How does a protein grip a surface where oily side chains and charged ones lie side by side? The site considered here, on a carrier domain-containing protein from Desulfuromonadales, mixes methionine, valine, leucine and proline with several acidic residues and a lysine. A partner has to cover the nonpolar groups while leaving the polar ones in contact with water or with suitable groups of its own.

The target's sequence is: MDLIDEMKEILLKVGVEESVVKELSQYLPLAGHVLDSMAYTEFMVALEERYGIKLLDPEAAFIKSLSDIKKEILEKRS

The starting design, a helical minibinder of 86 residues, is: SSDEEVRKELKKLKKIVEELIKEDEENKKFLERMKKFIDRLLSGDIDKERVIAFVLNNSKDIQKMSPEVREKLKKEIDKIKKAIEQ

A model of the two together, with the target as the first chain:
């Protein structure tokens, strides 16, 4: 399963509607478009726990897309 | 210790959030997620980086709330920030 697909599965688990997840561009910033800030925070912690890495960052929350997070996961796992 | 002070202030924030959930229908879903996340922060050793990210990442959405709700949340969040600096 592709990392983008895995992250979309986690978005569903944190309560984002399936119709929203299906139409979601991996290049669209999540905060303010798809997720309010608490949902974003919950999502990022869920990713940290799944991949065993640090992702949640005070300064970057409002600009990250799924594509940006995928790159960060791949960099931090290597 | 600074971890115990952070834990103390997070518990106070949780109580404020619980009260606001009863009163603020517009922000109820956001506040319920906040309460759940505070419980997660309290469930283990204090992770100060997560606490910092939690308070800073949510500042913009809290700013959009009514002045009364915003003031109650910001007051306690400021105490959490001070506890972290120690």
């Amino acid at each position: 399963m592709d990392l983008i697909d895995e992250m979309k599965e986690i978005l569903l688990k944190v309560g984002v509607e399936e119709s929203v997840v299906k139409e979601l561009s991996q290049y669209l910033p999540l905060a303010g478009h798809v997720l309010d800030s608490m949902a974003y925070t919950e999502f990022m912690v869920a990713l940290e726990e799944r991949y065993g890495i640090k992702l949640l960052d005070p300064e970057a929350a409002f600009i990250k897309s799924l594509s940006d997070i995928k790159k960060e996961i791949l960099e931090k796992r290597s | 210790s600074s971890d115990e002070e952070v834990r103390k202030e997070l518990k106070k924030l949780k109580k404020i959030v619980e009260e606001l959930i009863k009163e603020d229908e517009e922000n109820k879903k956001f506040l319920e997620r906040m309460k759940k996340f505070i419980d997660r922060l309290l469930s283990g050793d204090i992770d100060k980086e997560r606490v910092i990210a939690f308070v800073l990442n949510n500042s913009k959405d809290i700013q959009k709330m009514s002045p009364e709700v915003r003031e109650k949340l910001k007051k306690e969040i400021d105490k959490i920030k001070k506890a972290i600096e120690q």

All the structures are computer models, and every effect on binding is predicted from them rather than measured. Each round alters the best design so far, called the template, and is compared with it.

In the starting design, the binder's R40, on its second helix, lies against the target's V45 and forms a salt bridge with the target's E49. What happens with R40K, which keeps the charge in a slimmer side chain? The modelled interaction gets stronger, and K40 enters the template. Lysine makes the same contacts as arginine, so these do not explain the gain.

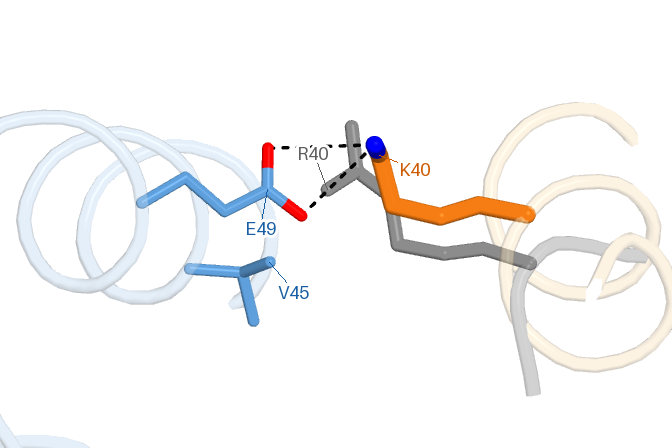
R40K beside the target's V45 and E49, with the old side chain gray, the new one orange and target residues blue, as in all the close-ups. Dashes in these pictures mark polar contacts in a single prediction; a bond that most other predictions lack is treated as absent in the text.

The binder has an E49 of its own, on the third helix, which pairs with the target's K54. How does the shorter acid of E49D fare? By the model, this variant is less likely to bind, and glutamate stays. D49 keeps the salt bridge and rests against the target's K54 and P58, but the binder's F30, R33 and K36 each lose a contact. The shorter reach may shift the binder at the expense of its second helix.

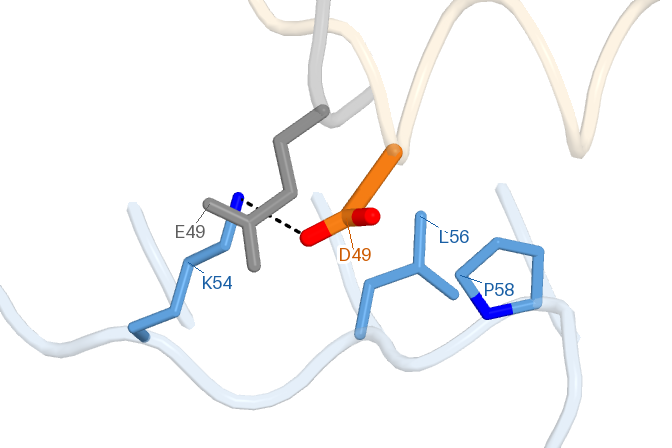
E49D with the target's K54, L56 and P58.

Further along the third helix, the binder's N57 only grazes the target's S37, T41, L56, D57, P58 and F62. What does the nonpolar side chain of N57I do here? The modelled interaction becomes much stronger, and I57 is carried forward. Isoleucine settles against the target's Y40, L56, P58 and A61, while the neighbouring binder residue N58 gains a hydrogen bond to the target's T41. The likely reason is that a hydrocarbon side chain fills this largely nonpolar patch and shields it from water better than an amide can.

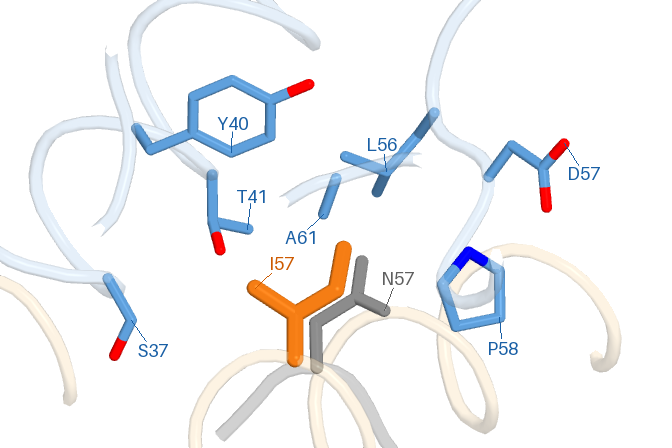
N57I among the target's S37, Y40, T41, L56, D57, P58 and A61.

On the second helix, the binder's F30 lays its ring against the target's D36 and M38. What follows from F30T, which puts a small polar residue there? The design is far less likely to bind, by the model, and is dropped. No reliable bound arrangement emerges, so there are no new contacts to inspect. Threonine plausibly offers too little surface to cover the methionine.

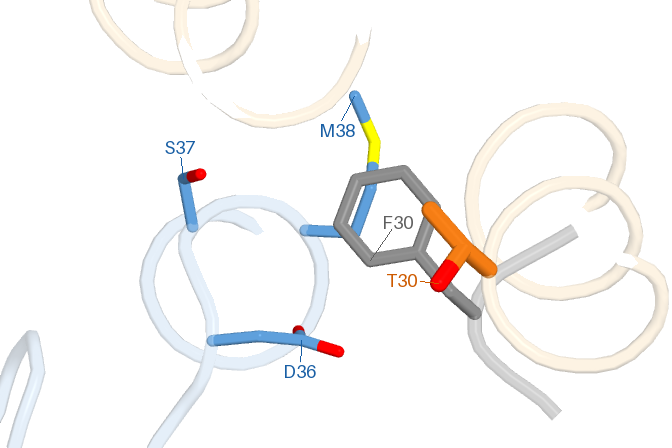
F30T near the target's D36, S37 and M38.

How about F30V together with R50W? The first places a small nonpolar residue where the ring meets the target's D36 and M38, and the second replaces a binder arginine that touches the target's V45 and pairs with its E48. The modelled interaction weakens sharply, so neither change is kept. The model cannot place this binder with confidence. Losing the ring, losing the salt bridge and fitting in a bulky tryptophan could each contribute, and this round cannot separate them.

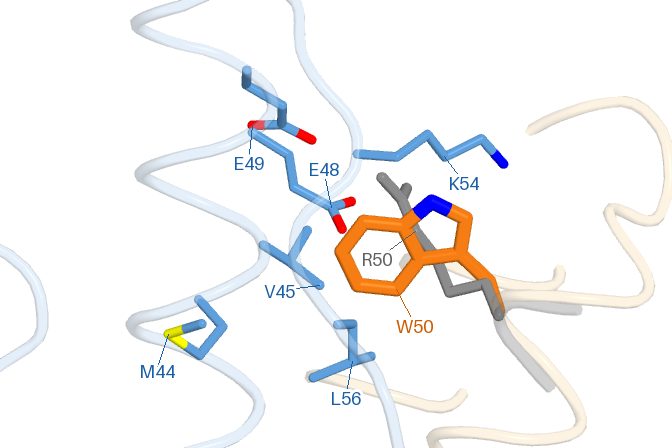
R50W, with the variant laid onto the earlier design's pose, near the target's M44, V45, E48, E49, K54 and L56.

The binder's N58 sits against the target's S37 and M38, making hydrogen bonds to S37, T41 and the backbone of M38. What is the effect of N58D, similar in shape but negatively charged? The modelled interaction gets weaker, and asparagine remains. Of that network, D58 is left with only a backbone hydrogen bond involving S37. An amide can both donate and accept hydrogen bonds, whereas a carboxylate only accepts, which probably suits this spot poorly, especially on an acidic target.

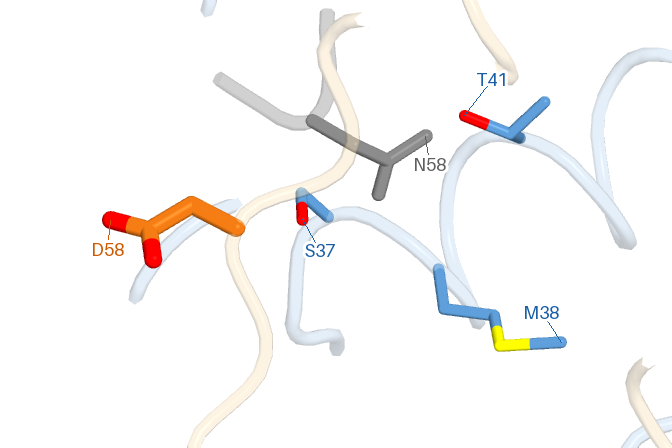
N58D with the target's S37, M38 and T41.

Back at the binder's F30 and its contact with the target's D36 and M38, what does F30I bring, with more hydrocarbon than valine? Binding becomes much less likely, by the model, and the template keeps F30. Again no dependable complex is predicted. Threonine, valine and isoleucine are all smaller than phenylalanine and all branch close to the backbone, so the position seems to need the reach or flat face of the ring, beyond mere nonpolar character.

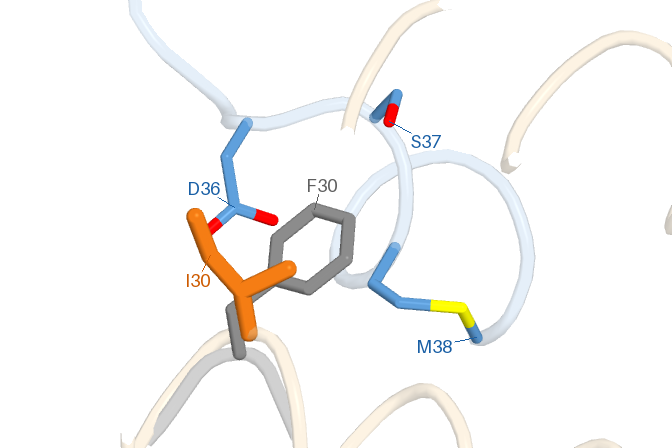
F30I, with the variant laid onto the earlier design's pose, near the target's D36, S37 and M38.

The binder's K36 forms a salt bridge with the target's E42, while its D78, on the fourth helix, has no lasting contact with the target. What comes of making K36R and D78N at once? This pair strengthens the modelled interaction, and both join the template. R36 keeps the bridge and N78 stays off the interface. The binder's R33 and K40 now nestle against the target's E42 and E49 respectively, though a few contacts fade, including the bridge from the binder's E49 to the target's K54. Arginine may hold the acid better, or shedding a negative charge may help near an acidic target, but neither change is tested alone.

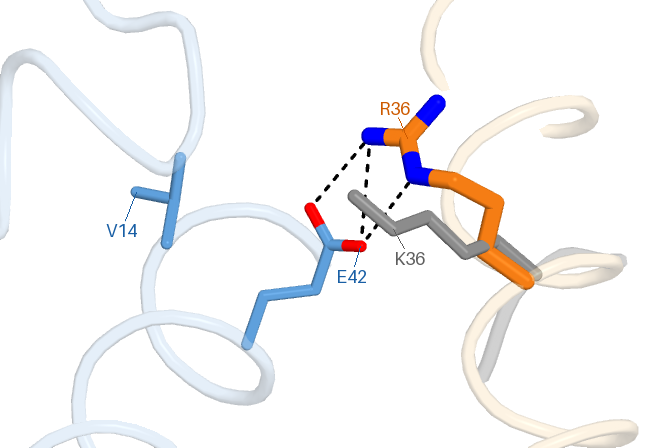
K36R with the target's V14 and E42.

From the third helix, the binder's F54 also presses on the target's M38. Where does F54L lead? To a weaker modelled interaction, so phenylalanine is retained. Leucine still reaches M38, but the binder's A53 loses touch with the target's P58, and its N58 loses the hydrogen bond to the target's T41. The larger ring may help seat this whole stretch of helix.

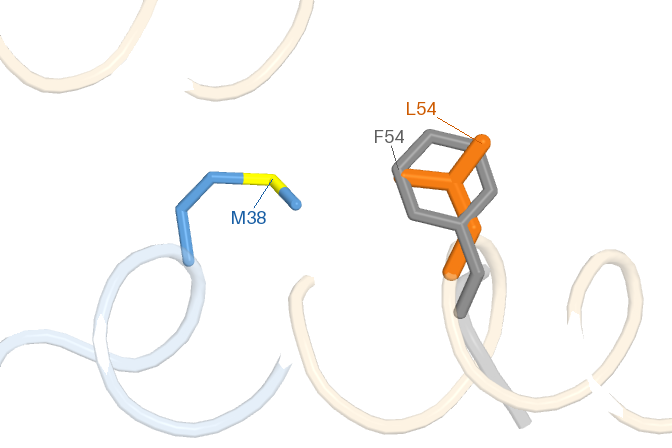
F54L beside the target's M38.

The binder's K12, on the first helix, makes no regular contact with the target. Does reversing its charge with K12E matter? The modelled interaction is essentially unchanged, and the template stays as it is. E12 also lies away from the target, presumably too far for its charge to count.

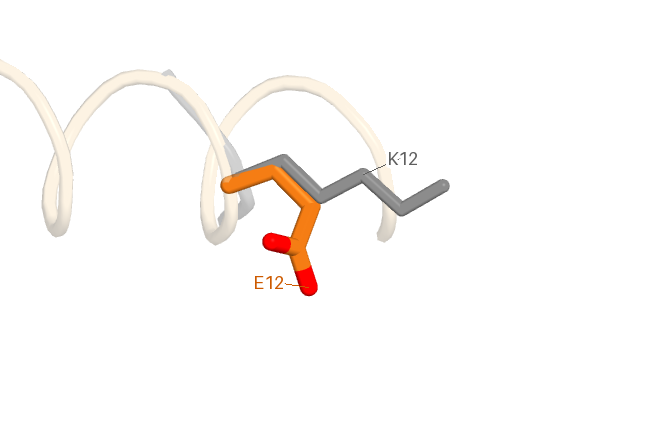
K12E, with no target residue close enough to be drawn.

In the current template, neither the binder's K15 nor its E49 touches the target consistently. What do K15A and E49D do together? The variant is about as likely to bind as before, by the model, and is not adopted. Neither new side chain finds a steady partner, which fits the lack of effect.

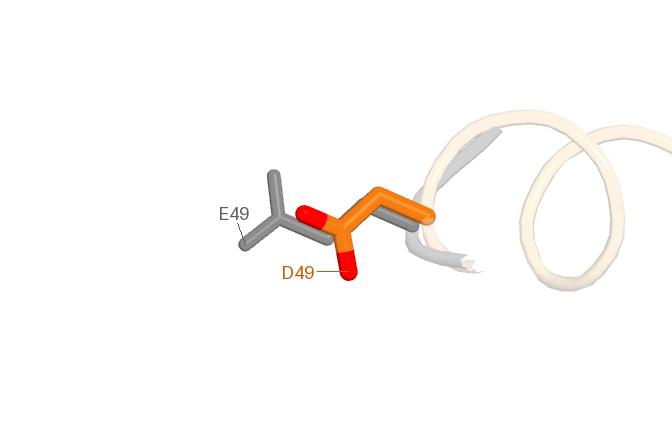
E49D, with no target residue near enough to be shown.

The binder's F37 spreads across the target's M38, T41, E42 and V45. What happens when F37V shrinks it? The modelled interaction holds roughly level, and the template keeps F37. Valine gives up V45 but still meets the other residues. Elsewhere some contacts go and others appear, including a restored bridge between the binder's E49 and the target's K54, so small adjustments may offset the lost surface.

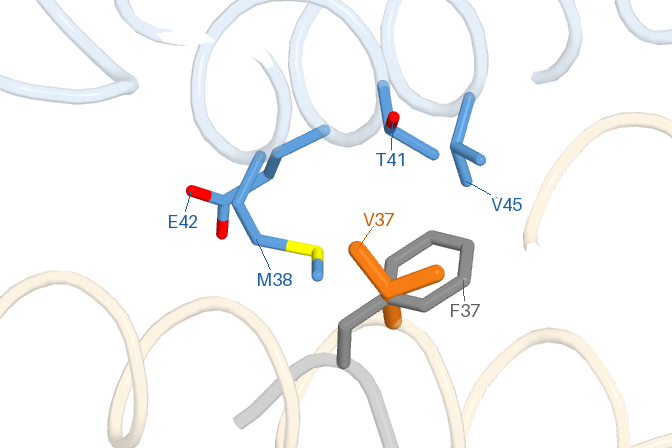
F37V with the target's M38, T41, E42 and V45.

And E49D alone, in this template where the binder's glutamate has no steady partner? The model makes it less likely to bind, so E49 stays. D49 does form a salt bridge with the target's K54, which shows that an added contact need not mean a better design. The contacts explain neither the decline nor its absence when K15A comes along.

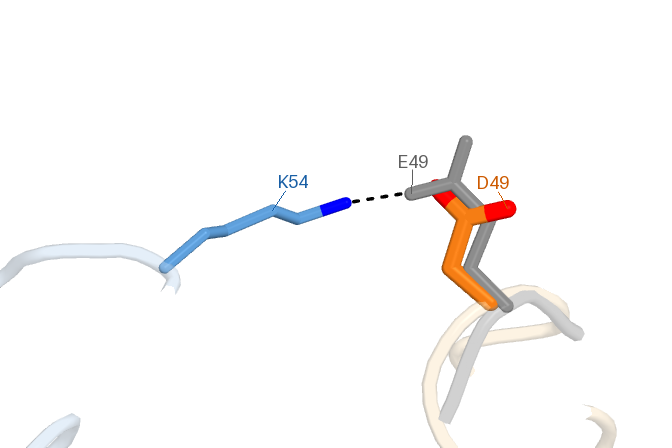
E49D beside the target's K54.

The binder's I57 now rests on the target's L56, P58 and A61, while its K29 stays clear of the target. How does the pair K29R and I57L compare? The modelled interaction gets weaker, and both changes are discarded. R29 finds no partner, and L57 keeps L56 and P58 but lets go of A61. Leucine's different branching may fit the patch less well, although a contribution from K29R cannot be excluded.

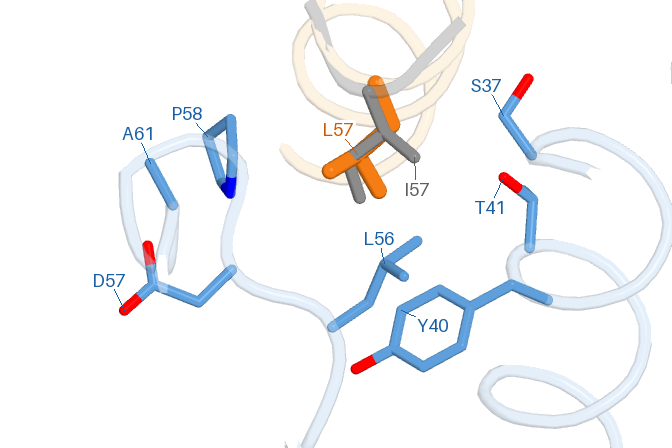
I57L among the target's S37, Y40, T41, L56, D57, P58 and A61.

The binder's R36 pairs with the target's E42. What does the charge reversal R36E do? It leaves the modelled interaction far weaker, and arginine is kept. E36 now lies close to E42, and the binder's R33 and K40 each lose a contact. Trading attraction for repulsion between two acids is the probable cause.

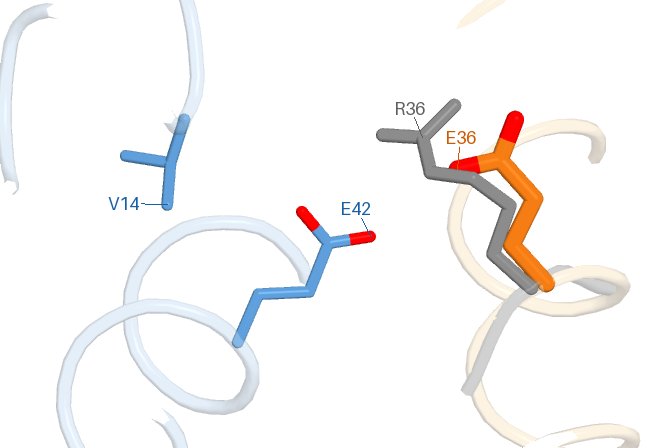
R36E with the target's V14 and E42.

The binder's I52 touched the target's P58 in the starting design but has no stable contact now. Does I52L make a difference? By the model, the likelihood of binding hardly moves, and I52 remains. Leucine does not engage the target either, so the two isomers seem interchangeable here.

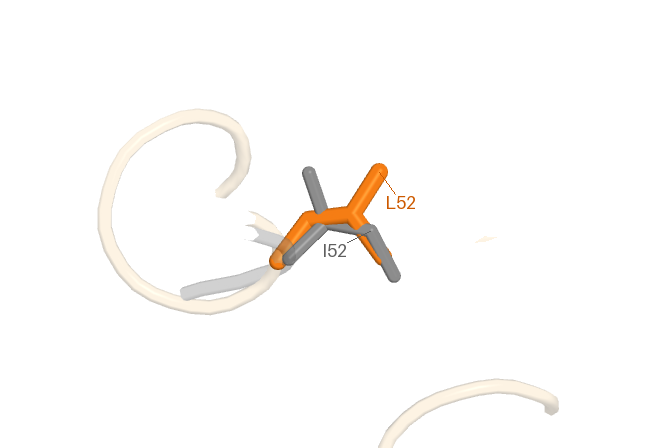
I52L, with no target residue close enough to be drawn.

On the first helix, the binder's V17 likewise makes no steady contact with the target. What results from trimming it with V17A? The modelled interaction stays about the same, and the template is left alone. Alanine is also out of contact, which probably explains the indifference.

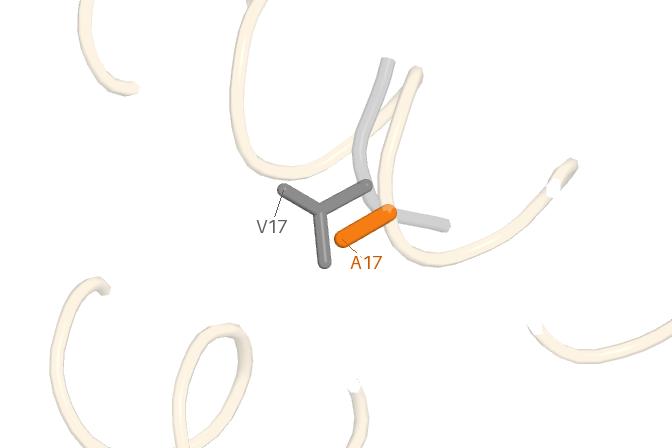
V17A, with no target residue near enough to be shown.

The best design overall is therefore the template carrying K36R, R40K, N57I and D78N. It is far more likely to bind than the starting design, by the model, and its interface is predicted with confidence.

Its sequence is: SSDEEVRKELKKLKKIVEELIKEDEENKKFLERMKRFIDKLLSGDIDKERVIAFVLINSKDIQKMSPEVREKLKKEINKIKKAIEQ

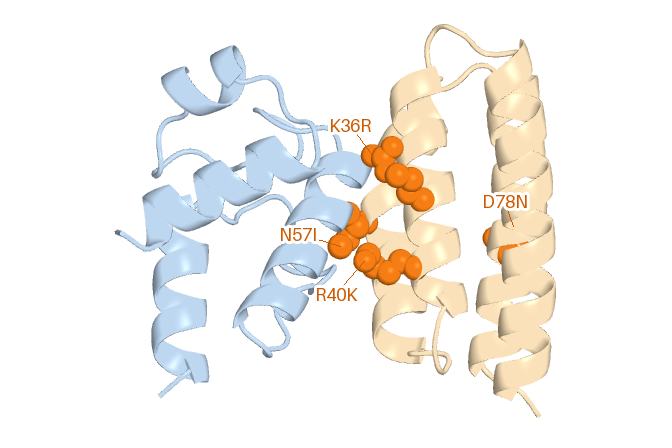
The whole final complex, with the target pale blue, the binder pale orange and the side chains that differ from the start as orange spheres.

What, then, does this target want from a binder? The predictions favor nonpolar cover around the target's M38, supplied by the binder's F30, M34, F37 and F54. The ring matters most at 30 and is preferred at 54, while 37 tolerates valine. They also favor isoleucine at binder position 57, against the target's L56, P58 and A61, and next to it an asparagine at 58 to hydrogen-bond with the target's S37, T41 and M38 backbone.

Around that core, the predictions favor positive side chains facing the target's acids: the binder's R33 and R36 at E42, its K40 at the target's E49, and its R50 at E48, though R33 and R50 are never changed in isolation. The things to avoid are small branched residues at binder position 30, acids at 36 or 58 and, less consistently, aspartate at 49. The changes tried on the binder's first helix, away from the interface, make little predicted difference.